Biochemist: The target is the chemotaxis protein CheX from Metabacillus.

Target sequence: MSATDLKIVTTIQEAMMNSIKQIIPLQTVKVDSKTGSKEITLNFAVLVGLTGEIKGKILYKGEVSLFSSVGNIMFGMEIEGDMLKSFAGELGNMISGGFCTNVSANGMTVDITSPTILDGNSTISGFKEAVELDVLFQNNETLNIAVMID

Starting binder: SIREILRKIYQERLEEFKEIMKEVREELGKNGGDYDEETEEEIIKDVFYFLLPAMRELFRFILSLLANQ

The predicted pose of the binder on its target:
């Protein structure tokens, strides 16, 4: 991996983490990162399309309890079912918007598409590169993010 | 800094969304309830579905201000 490729990966990681920390009202405890995955499996996730100078998808994978916990902090109530899916979609939209803003500060223009909820055992493949982050929050919930680049 | 001011605004507005949901639930409980439980849940759901896109639009507005830096 060239020095330029490492710089792009680092930019993506920092832009994503800055957005997560701004939007999700939970303290991050640990962040792990990796690249090189060829496929990603999930049970529940939010998928957001990425267009412009970076083309691909962003996947926000987590247990239902993660999204319910964030929603509970923001709205002071238990959120489940279709309400939870709608909340998760908007949360993914907000984080992705913040990511695009942060990446644009590094000279790349990107935009996002409407979120799609993935509910059920699924495998995503066909991307050329994936930059992944595993974020552990103070409540022991995790969010797994994959920025999948075409 | 402008970024600090915008972050503070975001946090304050999130607290307002939480307070609105709390006030709605308290109001539904006050007068012995003019509504049955199913109707109360529908009112709460309607307010939630109104507030959720408002939260998104608030953040999009904040992002547009930051992008013009």
């Amino acid at each position: 991996m060239s020095a330029t490729d490492l710089k792009i990966v680092t930019t993506i990681q920092e832009a994503m983490m800055n957005s997560i920390k701004q939007i999700i009202p939970l303290q991050t405890v640990k962040v792990d990162s990796k690249t090189g995955s060829k496929e990603i499996t999930l049970n529940f996730a939010v998928l957001v399309g990425l267009t412009g100078e970076i083309k691909g998808k962003i996947l926000y994978k987590g247990e239902v309890s993660l999204f319910s916990s964030v929603g509970n902090i923001m709205f002071g109530m238990e959120i489940e079912g279709d309400m939870l899916k709608s909340f998760a979609g908007e949360l993914g939209n907000m984080i992705s918007g913040g990511f695009c803003t942060n990446v644009s500060a590094n000279g790349m223009t990107v935009d996002i598409t409407s979120p799609t909820i993935l509910d059920g055992n699924s495998t995503i493949s066909g991307f050329k590169e994936a930059v992944e982050l595993d974020v552990l929050f103070q409540n022991n919930e995790t969010l797994n993010i994959a920025v999948m680049i075409d | 800094s402008i970024r600090e001011i915008l972050r503070k605004i975001y946090q304050e507005r999130l607290e307002e969304f939480k307070e609105i949901m709390k006030e709605v639930r308290e109001e539904l409980g006050k007068n012995g309830g003019d509504y049955d439980e199913e109707t109360e849940e529908e009112i709460i759901k309607d307010v939630f579905y109104f507030l959720l896109p408002a939260m998104r639009e608030l953040f999009r507005f904040i992002l547009s201000l930051l992008a013009n830096q």

All structures and binding outcomes here are computed predictions, not assay measurements.

How would binding to the target shift if the binder took on L52V?

Structural biologist: It would likely weaken. L52, on the binder's second helix, lies against the target's F75, S86, F87 and E90. Valine keeps the others but loses S86, while binder K18 picks up target M74. The shorter side chain probably fills this spot less well. The starting design remains our reference.

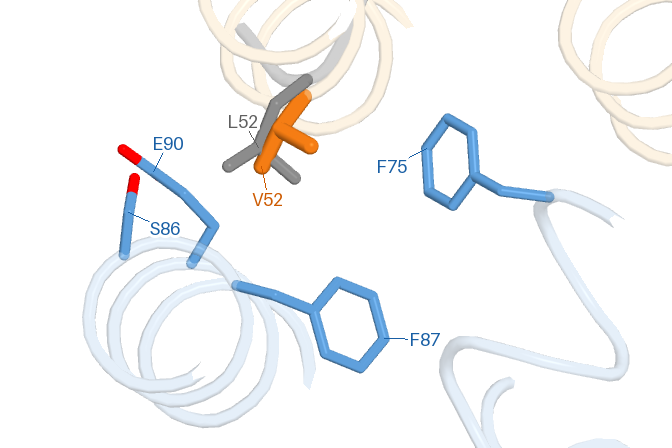
L52V beside target F75, S86, F87 and E90, with the old side chain gray, the new one orange and target residues blue. Only one of the repeated predictions is pictured each time, with dashes for its possible hydrogen bonds; the text follows the consensus of the predictions, so the two can differ.

Biochemist: Does the binder bind the target better with F48R?

Structural biologist: No, it is predicted to bind far worse. F48, also on helix 2, rests against the target's F75, I79 and M83. With arginine there, the mutant has no reliable modelled placement on the target. Presumably this greasy patch suits an aromatic ring and offers nothing to offset a charge.

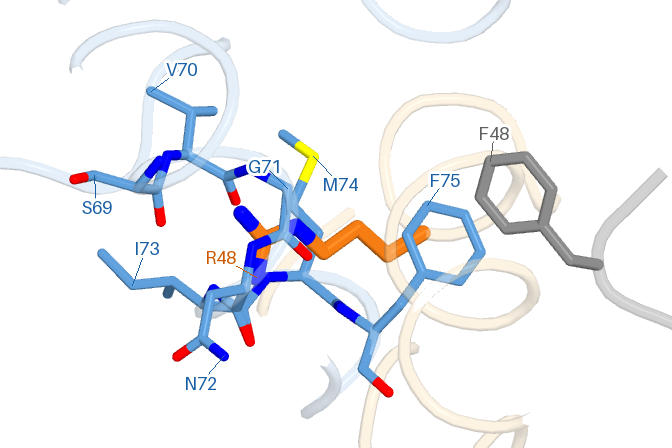
F48R laid onto the reference pose, near target I73, M74 and F75.

Biochemist: How would L63G change the binder's engagement with the target?

Structural biologist: It weakens the predicted engagement. L63, toward the end of helix 2, covers the target's G97 and G98, whereas glycine only grazes T101. Those target glycines leave room for a side chain to approach the backbone, and the mutant has none to offer. Glycine may also loosen the binder's helix.

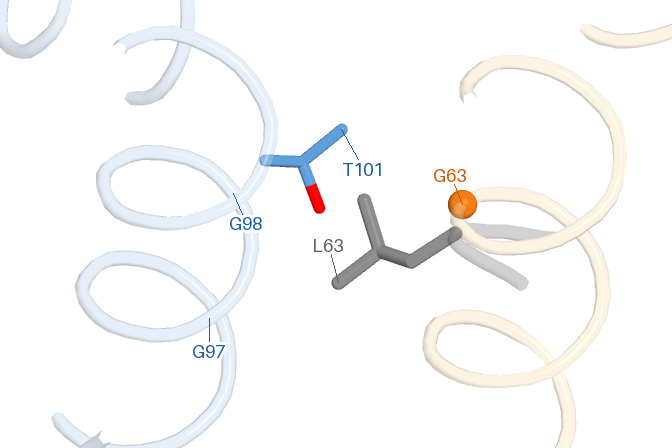
L63G with target G97, G98 and T101.

Biochemist: Tell me whether R25F raises, lowers or preserves binding.

Structural biologist: It lowers predicted binding sharply. R25, on the binder's first helix, only brushes target M77, yet with phenylalanine the complex can no longer be modelled with confidence. So faint an original contact does not explain so large a loss.

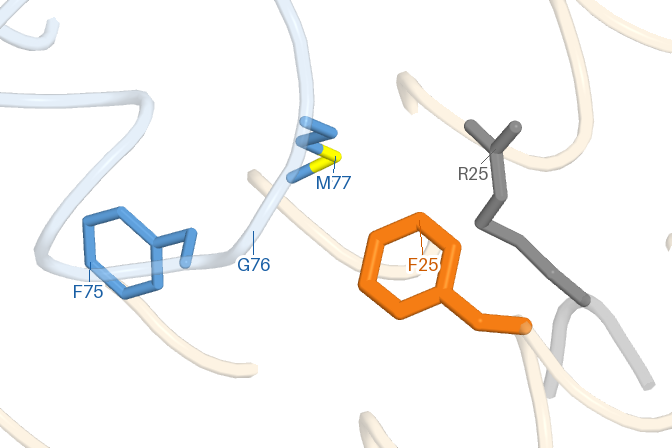
R25F next to target F75, G76 and M77.

Biochemist: How would binding shift with M55A?

Structural biologist: It would probably weaken. From the middle of helix 2, M55 reaches into a hydrophobic cluster formed by the target's M74, F75, F87 and M94. Alanine retains just a glancing contact with M94, so in this design it likely leaves the cluster underfilled.

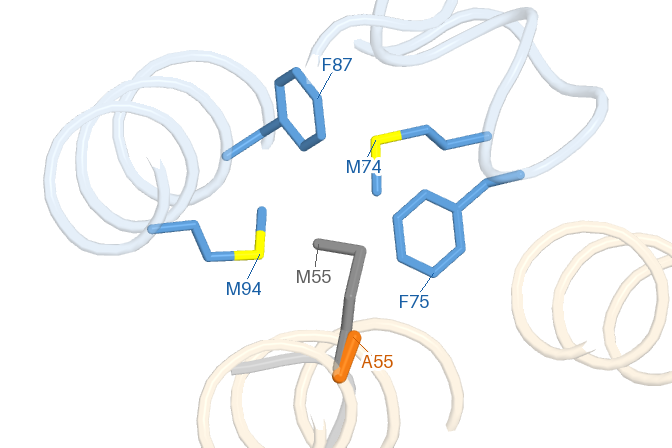
M55A among target M74, F75, F87 and M94.

Biochemist: Does R56E make the binder bind better?

Structural biologist: No, worse, according to the prediction. R56 on helix 2 lies along target E90 and forms a salt bridge with it. Glutamate finds a hydrogen bond to the target's N93 and contact with M94, but puts a negative charge close to E90. Trading attraction for repulsion seems to outweigh those gains.

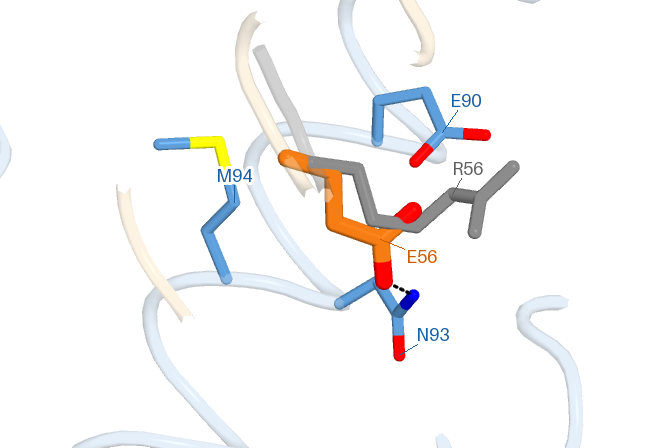
R56E with target E90, N93 and M94.

Biochemist: What would R25V do to engagement?

Structural biologist: It is expected to weaken it. Valine gives up arginine's light touch on target M77, and binder M55 loses its contact with target F87. Both hydrophobic replacements at 25 have now fared poorly. This position on the rim may prefer a polar, helix-friendly residue, though the contacts alone do not establish that.

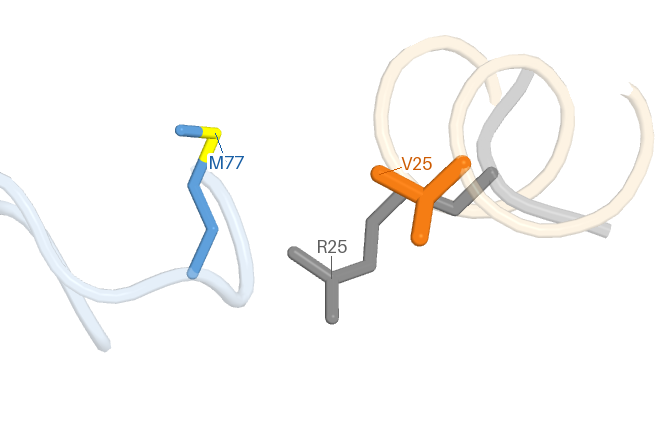
R25V near target M77.

Biochemist: Does F48S raise, lower or preserve binding?

Structural biologist: It lowers it greatly in the prediction. Serine removes the ring that sat against the target's F75, I79 and M83, and no convincing bound arrangement emerges. Since a small polar residue fails as a long charged one does, the likeliest common cause is the loss of phenylalanine's hydrophobic bulk.

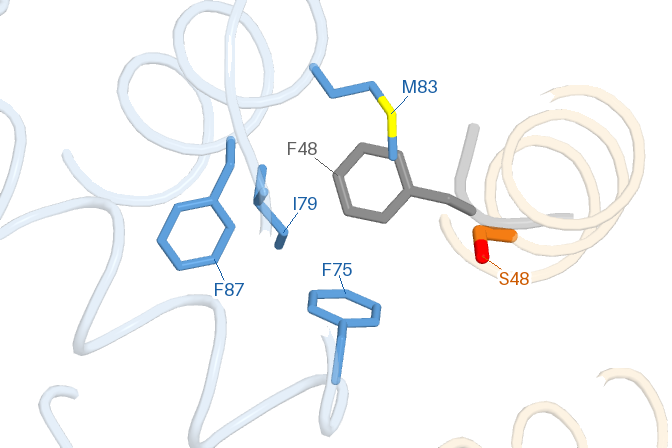
F48S laid onto the reference pose, with target F75, I79, M83 and F87.

Biochemist: How would binding shift if the binder took on F59A?

Structural biologist: It would probably strengthen. F59 on helix 2 contacts the target's Q22, I23 and M94, and alanine keeps only M94. Its neighbours rearrange, though: binder L63 now meets target Q22 and I23, and binder L66 reaches Q22, while binder M55 lets go of target F87 and M94. The ring may have been too bulky for this end of the helix to settle well. This mutant becomes the reference.

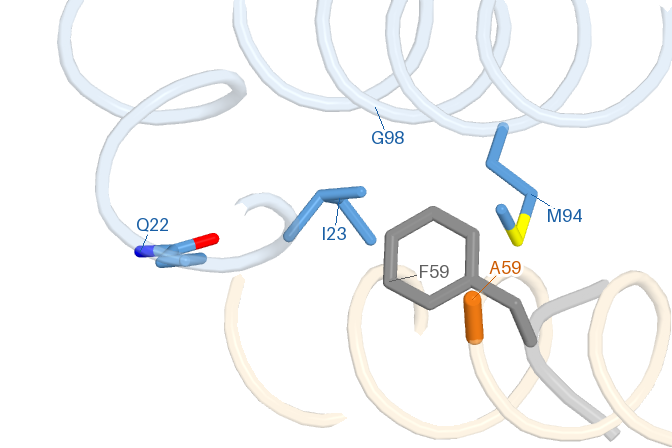
F59A with target Q22, I23, M94 and G98.

Biochemist: Does adding L63D make it bind better?

Structural biologist: Yes, it is predicted to bind better. In the reference, L63 lies against the target's Q22, I23 and G98. Aspartate instead hydrogen-bonds to the backbone of G98 and nestles against T101. On helix 1, binder R3 gains a hydrogen bond to target N102, Y10 gains contact with target M94, and L14 with target M74. Binder L66 and A67 lose target Q22 and T101, respectively.

A short polar side chain plausibly suits the accessible backbone here, making a bond that neither leucine's side chain nor glycine could supply. The reference is now F59A/L63D.

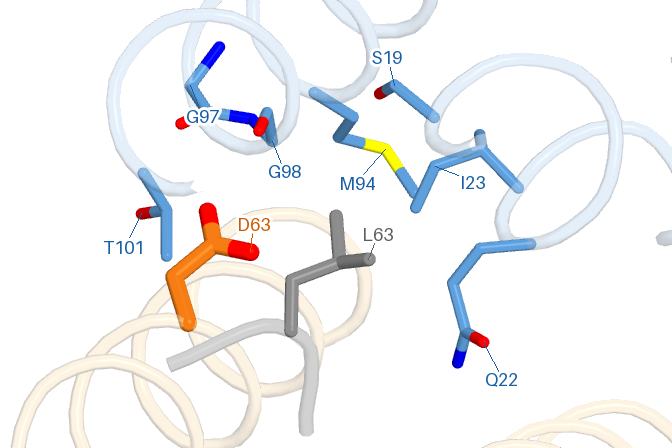
L63D with target Q22, I23, G97, G98 and T101.

Biochemist: How would Y10F change engagement?

Structural biologist: It leaves predicted engagement about the same. Y10 on helix 1 hydrogen-bonds to the backbone of target I23 and presses against I23 and M94. Phenylalanine, lacking the hydroxyl, keeps only the packing on I23. The ring apparently suffices, but with no gain the reference keeps tyrosine.

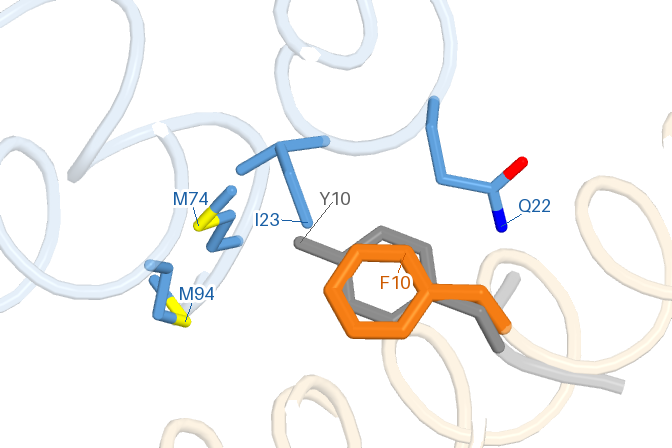
Y10F beside target Q22, I23, M74 and M94.

Biochemist: Would L6G raise, lower or preserve binding?

Structural biologist: It should preserve it, going by the model. Near the start of helix 1, leucine and glycine alike only skim target Q22. Binder R3 loses its hydrogen bond to target N102, and binder M55 regains target F87. Leucine seems to add little to the interface, and the reference stays as it is.

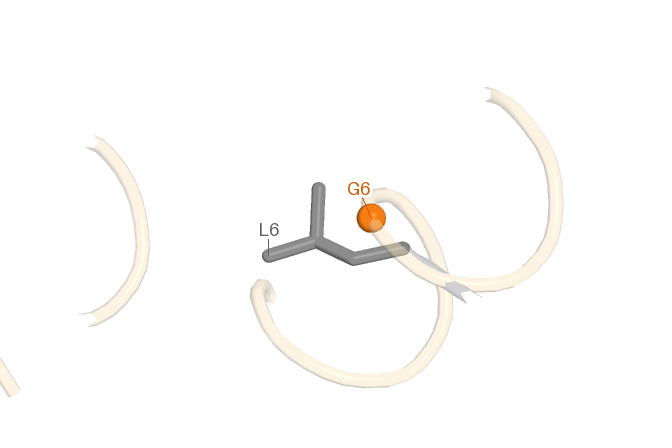
L6G, with no target residue close enough to be drawn.

Biochemist: How would binding shift with Y10E?

Structural biologist: It would likely weaken. Glutamate hydrogen-bonds to target Q22, but gives up tyrosine's backbone bond to I23 and its packing on I23 and M94. Binder R7 and Q11 make new contacts with Q22, while binder L14 loses target M74. Given that phenylalanine is tolerated, the missing hydrophobic ring is the more probable cause than the missing hydroxyl.

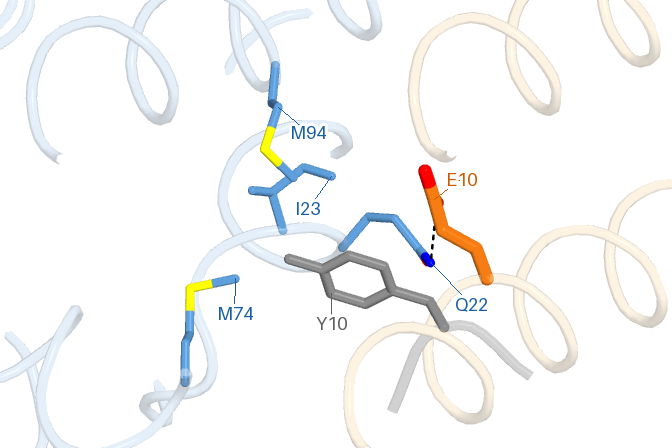
Y10E with target Q22, I23, M74 and M94.

Biochemist: Does the binder bind better with R25E?

Structural biologist: No, about the same in the prediction. In this reference R25 hydrogen-bonds to the backbone of target G76, and glutamate makes no lasting contact. Neither that bond nor the positive charge appears necessary. This fits a preference for a polar residue at 25, although phenylalanine and valine were tried in the starting design. R25 stays.

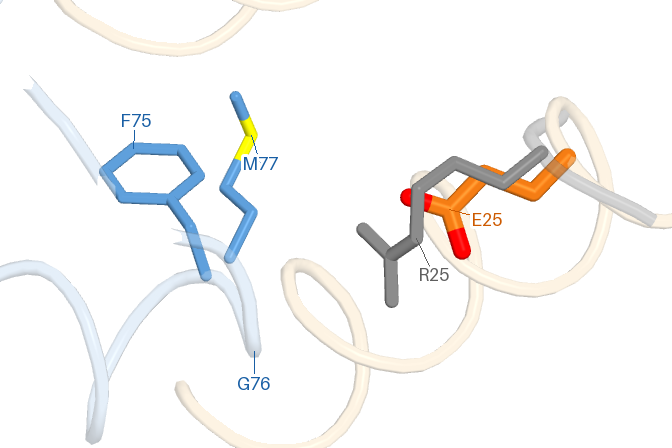
R25E near target F75, G76 and M77.

Biochemist: How would G32S change engagement?

Structural biologist: It leaves modelled engagement essentially unchanged. Position 32 is in the loop between the binder's helices, and neither glycine nor serine makes a persistent contact with the target. The mutation is not carried forward.

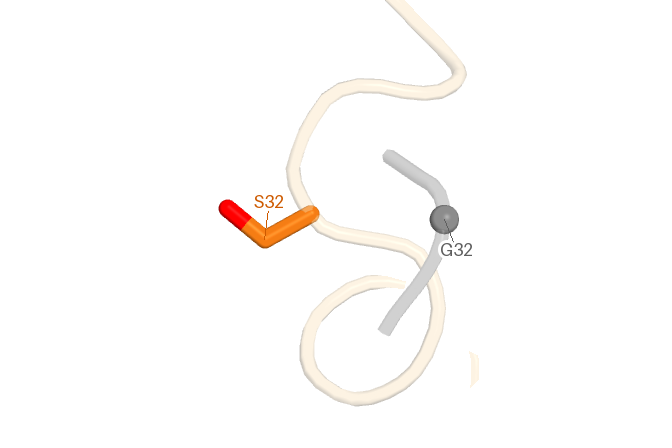
G32S with the old binder laid onto the new pose and no target residue near enough to be drawn.

Biochemist: Does R3N raise, lower or preserve binding?

Structural biologist: It lowers predicted binding. R3, at the start of helix 1, hydrogen-bonds to target N102, while the shorter asparagine holds no contact. Binder Y10 and Q11 engage target Q22, but Y10 loses its bond to the I23 backbone, binder R56 loses target M94, and binder R60 loses its hydrogen bond to target N93. L6G shed the N102 bond without cost, so these wider changes may matter more than that bond alone.

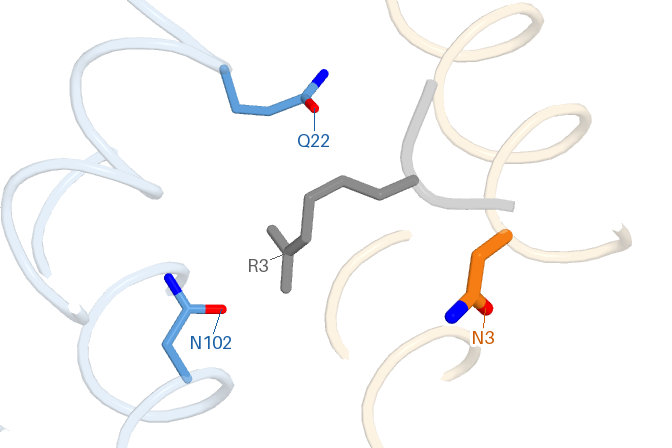
R3N with target Q22 and N102.

Biochemist: How would binding shift if the current reference took on M55A?

Structural biologist: It would probably not shift. Here M55 contacts the target's M74, F75 and M94. Alanine just grazes F75 and M94, and binder F48 picks up target M77. The same mutation hurt the starting design, so the contacts gained with F59A/L63D may make methionine less necessary. The reference keeps M55.

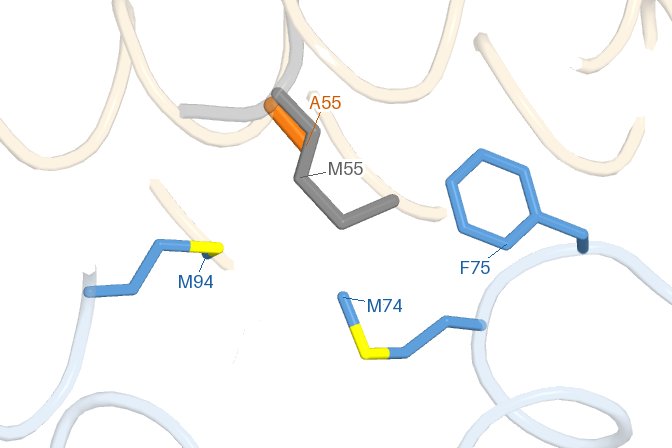
M55A with target M74, F75 and M94.

Biochemist: Which design comes out best overall?

Structural biologist: F59A/L63D, which is predicted to bind far better than the starting design and has a confidently modelled interface.

Final binder: SIREILRKIYQERLEEFKEIMKEVREELGKNGGDYDEETEEEIIKDVFYFLLPAMRELARFIDSLLANQ

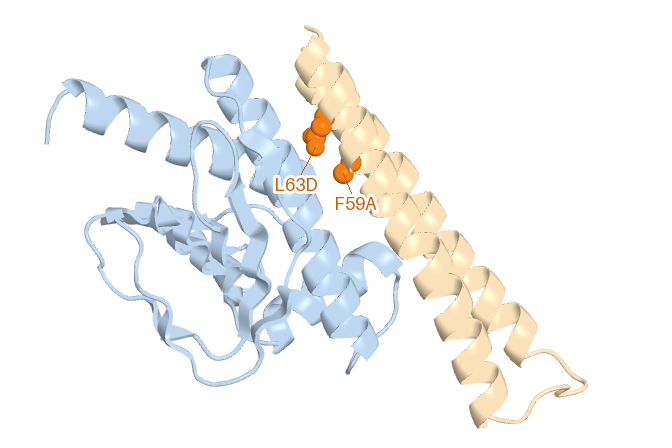
The whole final complex, with the target pale blue, the binder pale orange and the side chains changed by F59A/L63D as orange spheres.

Biochemist: What does this target want from a binder?

Structural biologist: The predictions favor a hydrophobic centre with well-placed polar residues around it. Binder F48 supplies a large nonpolar ring for the target's F75, I79 and M83, and leucine at 52 does better than valine against target F75, S86, F87 and E90. An aromatic residue at 10, tyrosine or phenylalanine, covers target I23. Binder M55 adds hydrophobic packing, though its value depends on the rest of the design.

Around that centre, they favor arginine at 56 opposite target E90, a small alanine at 59 over target M94 and, alongside that alanine, aspartate at 63 for the backbone of target G98. Arginine is also preferred to asparagine at 3, near target N102. Binder positions 6 and 32 tolerate the changes tried, and 25 accepts either charge.

The things to avoid, on these predictions, are polar or charged residues at 48, a negative charge at 10 or 56, hydrophobic residues at 25, a bulky ring at 59 and glycine at 63.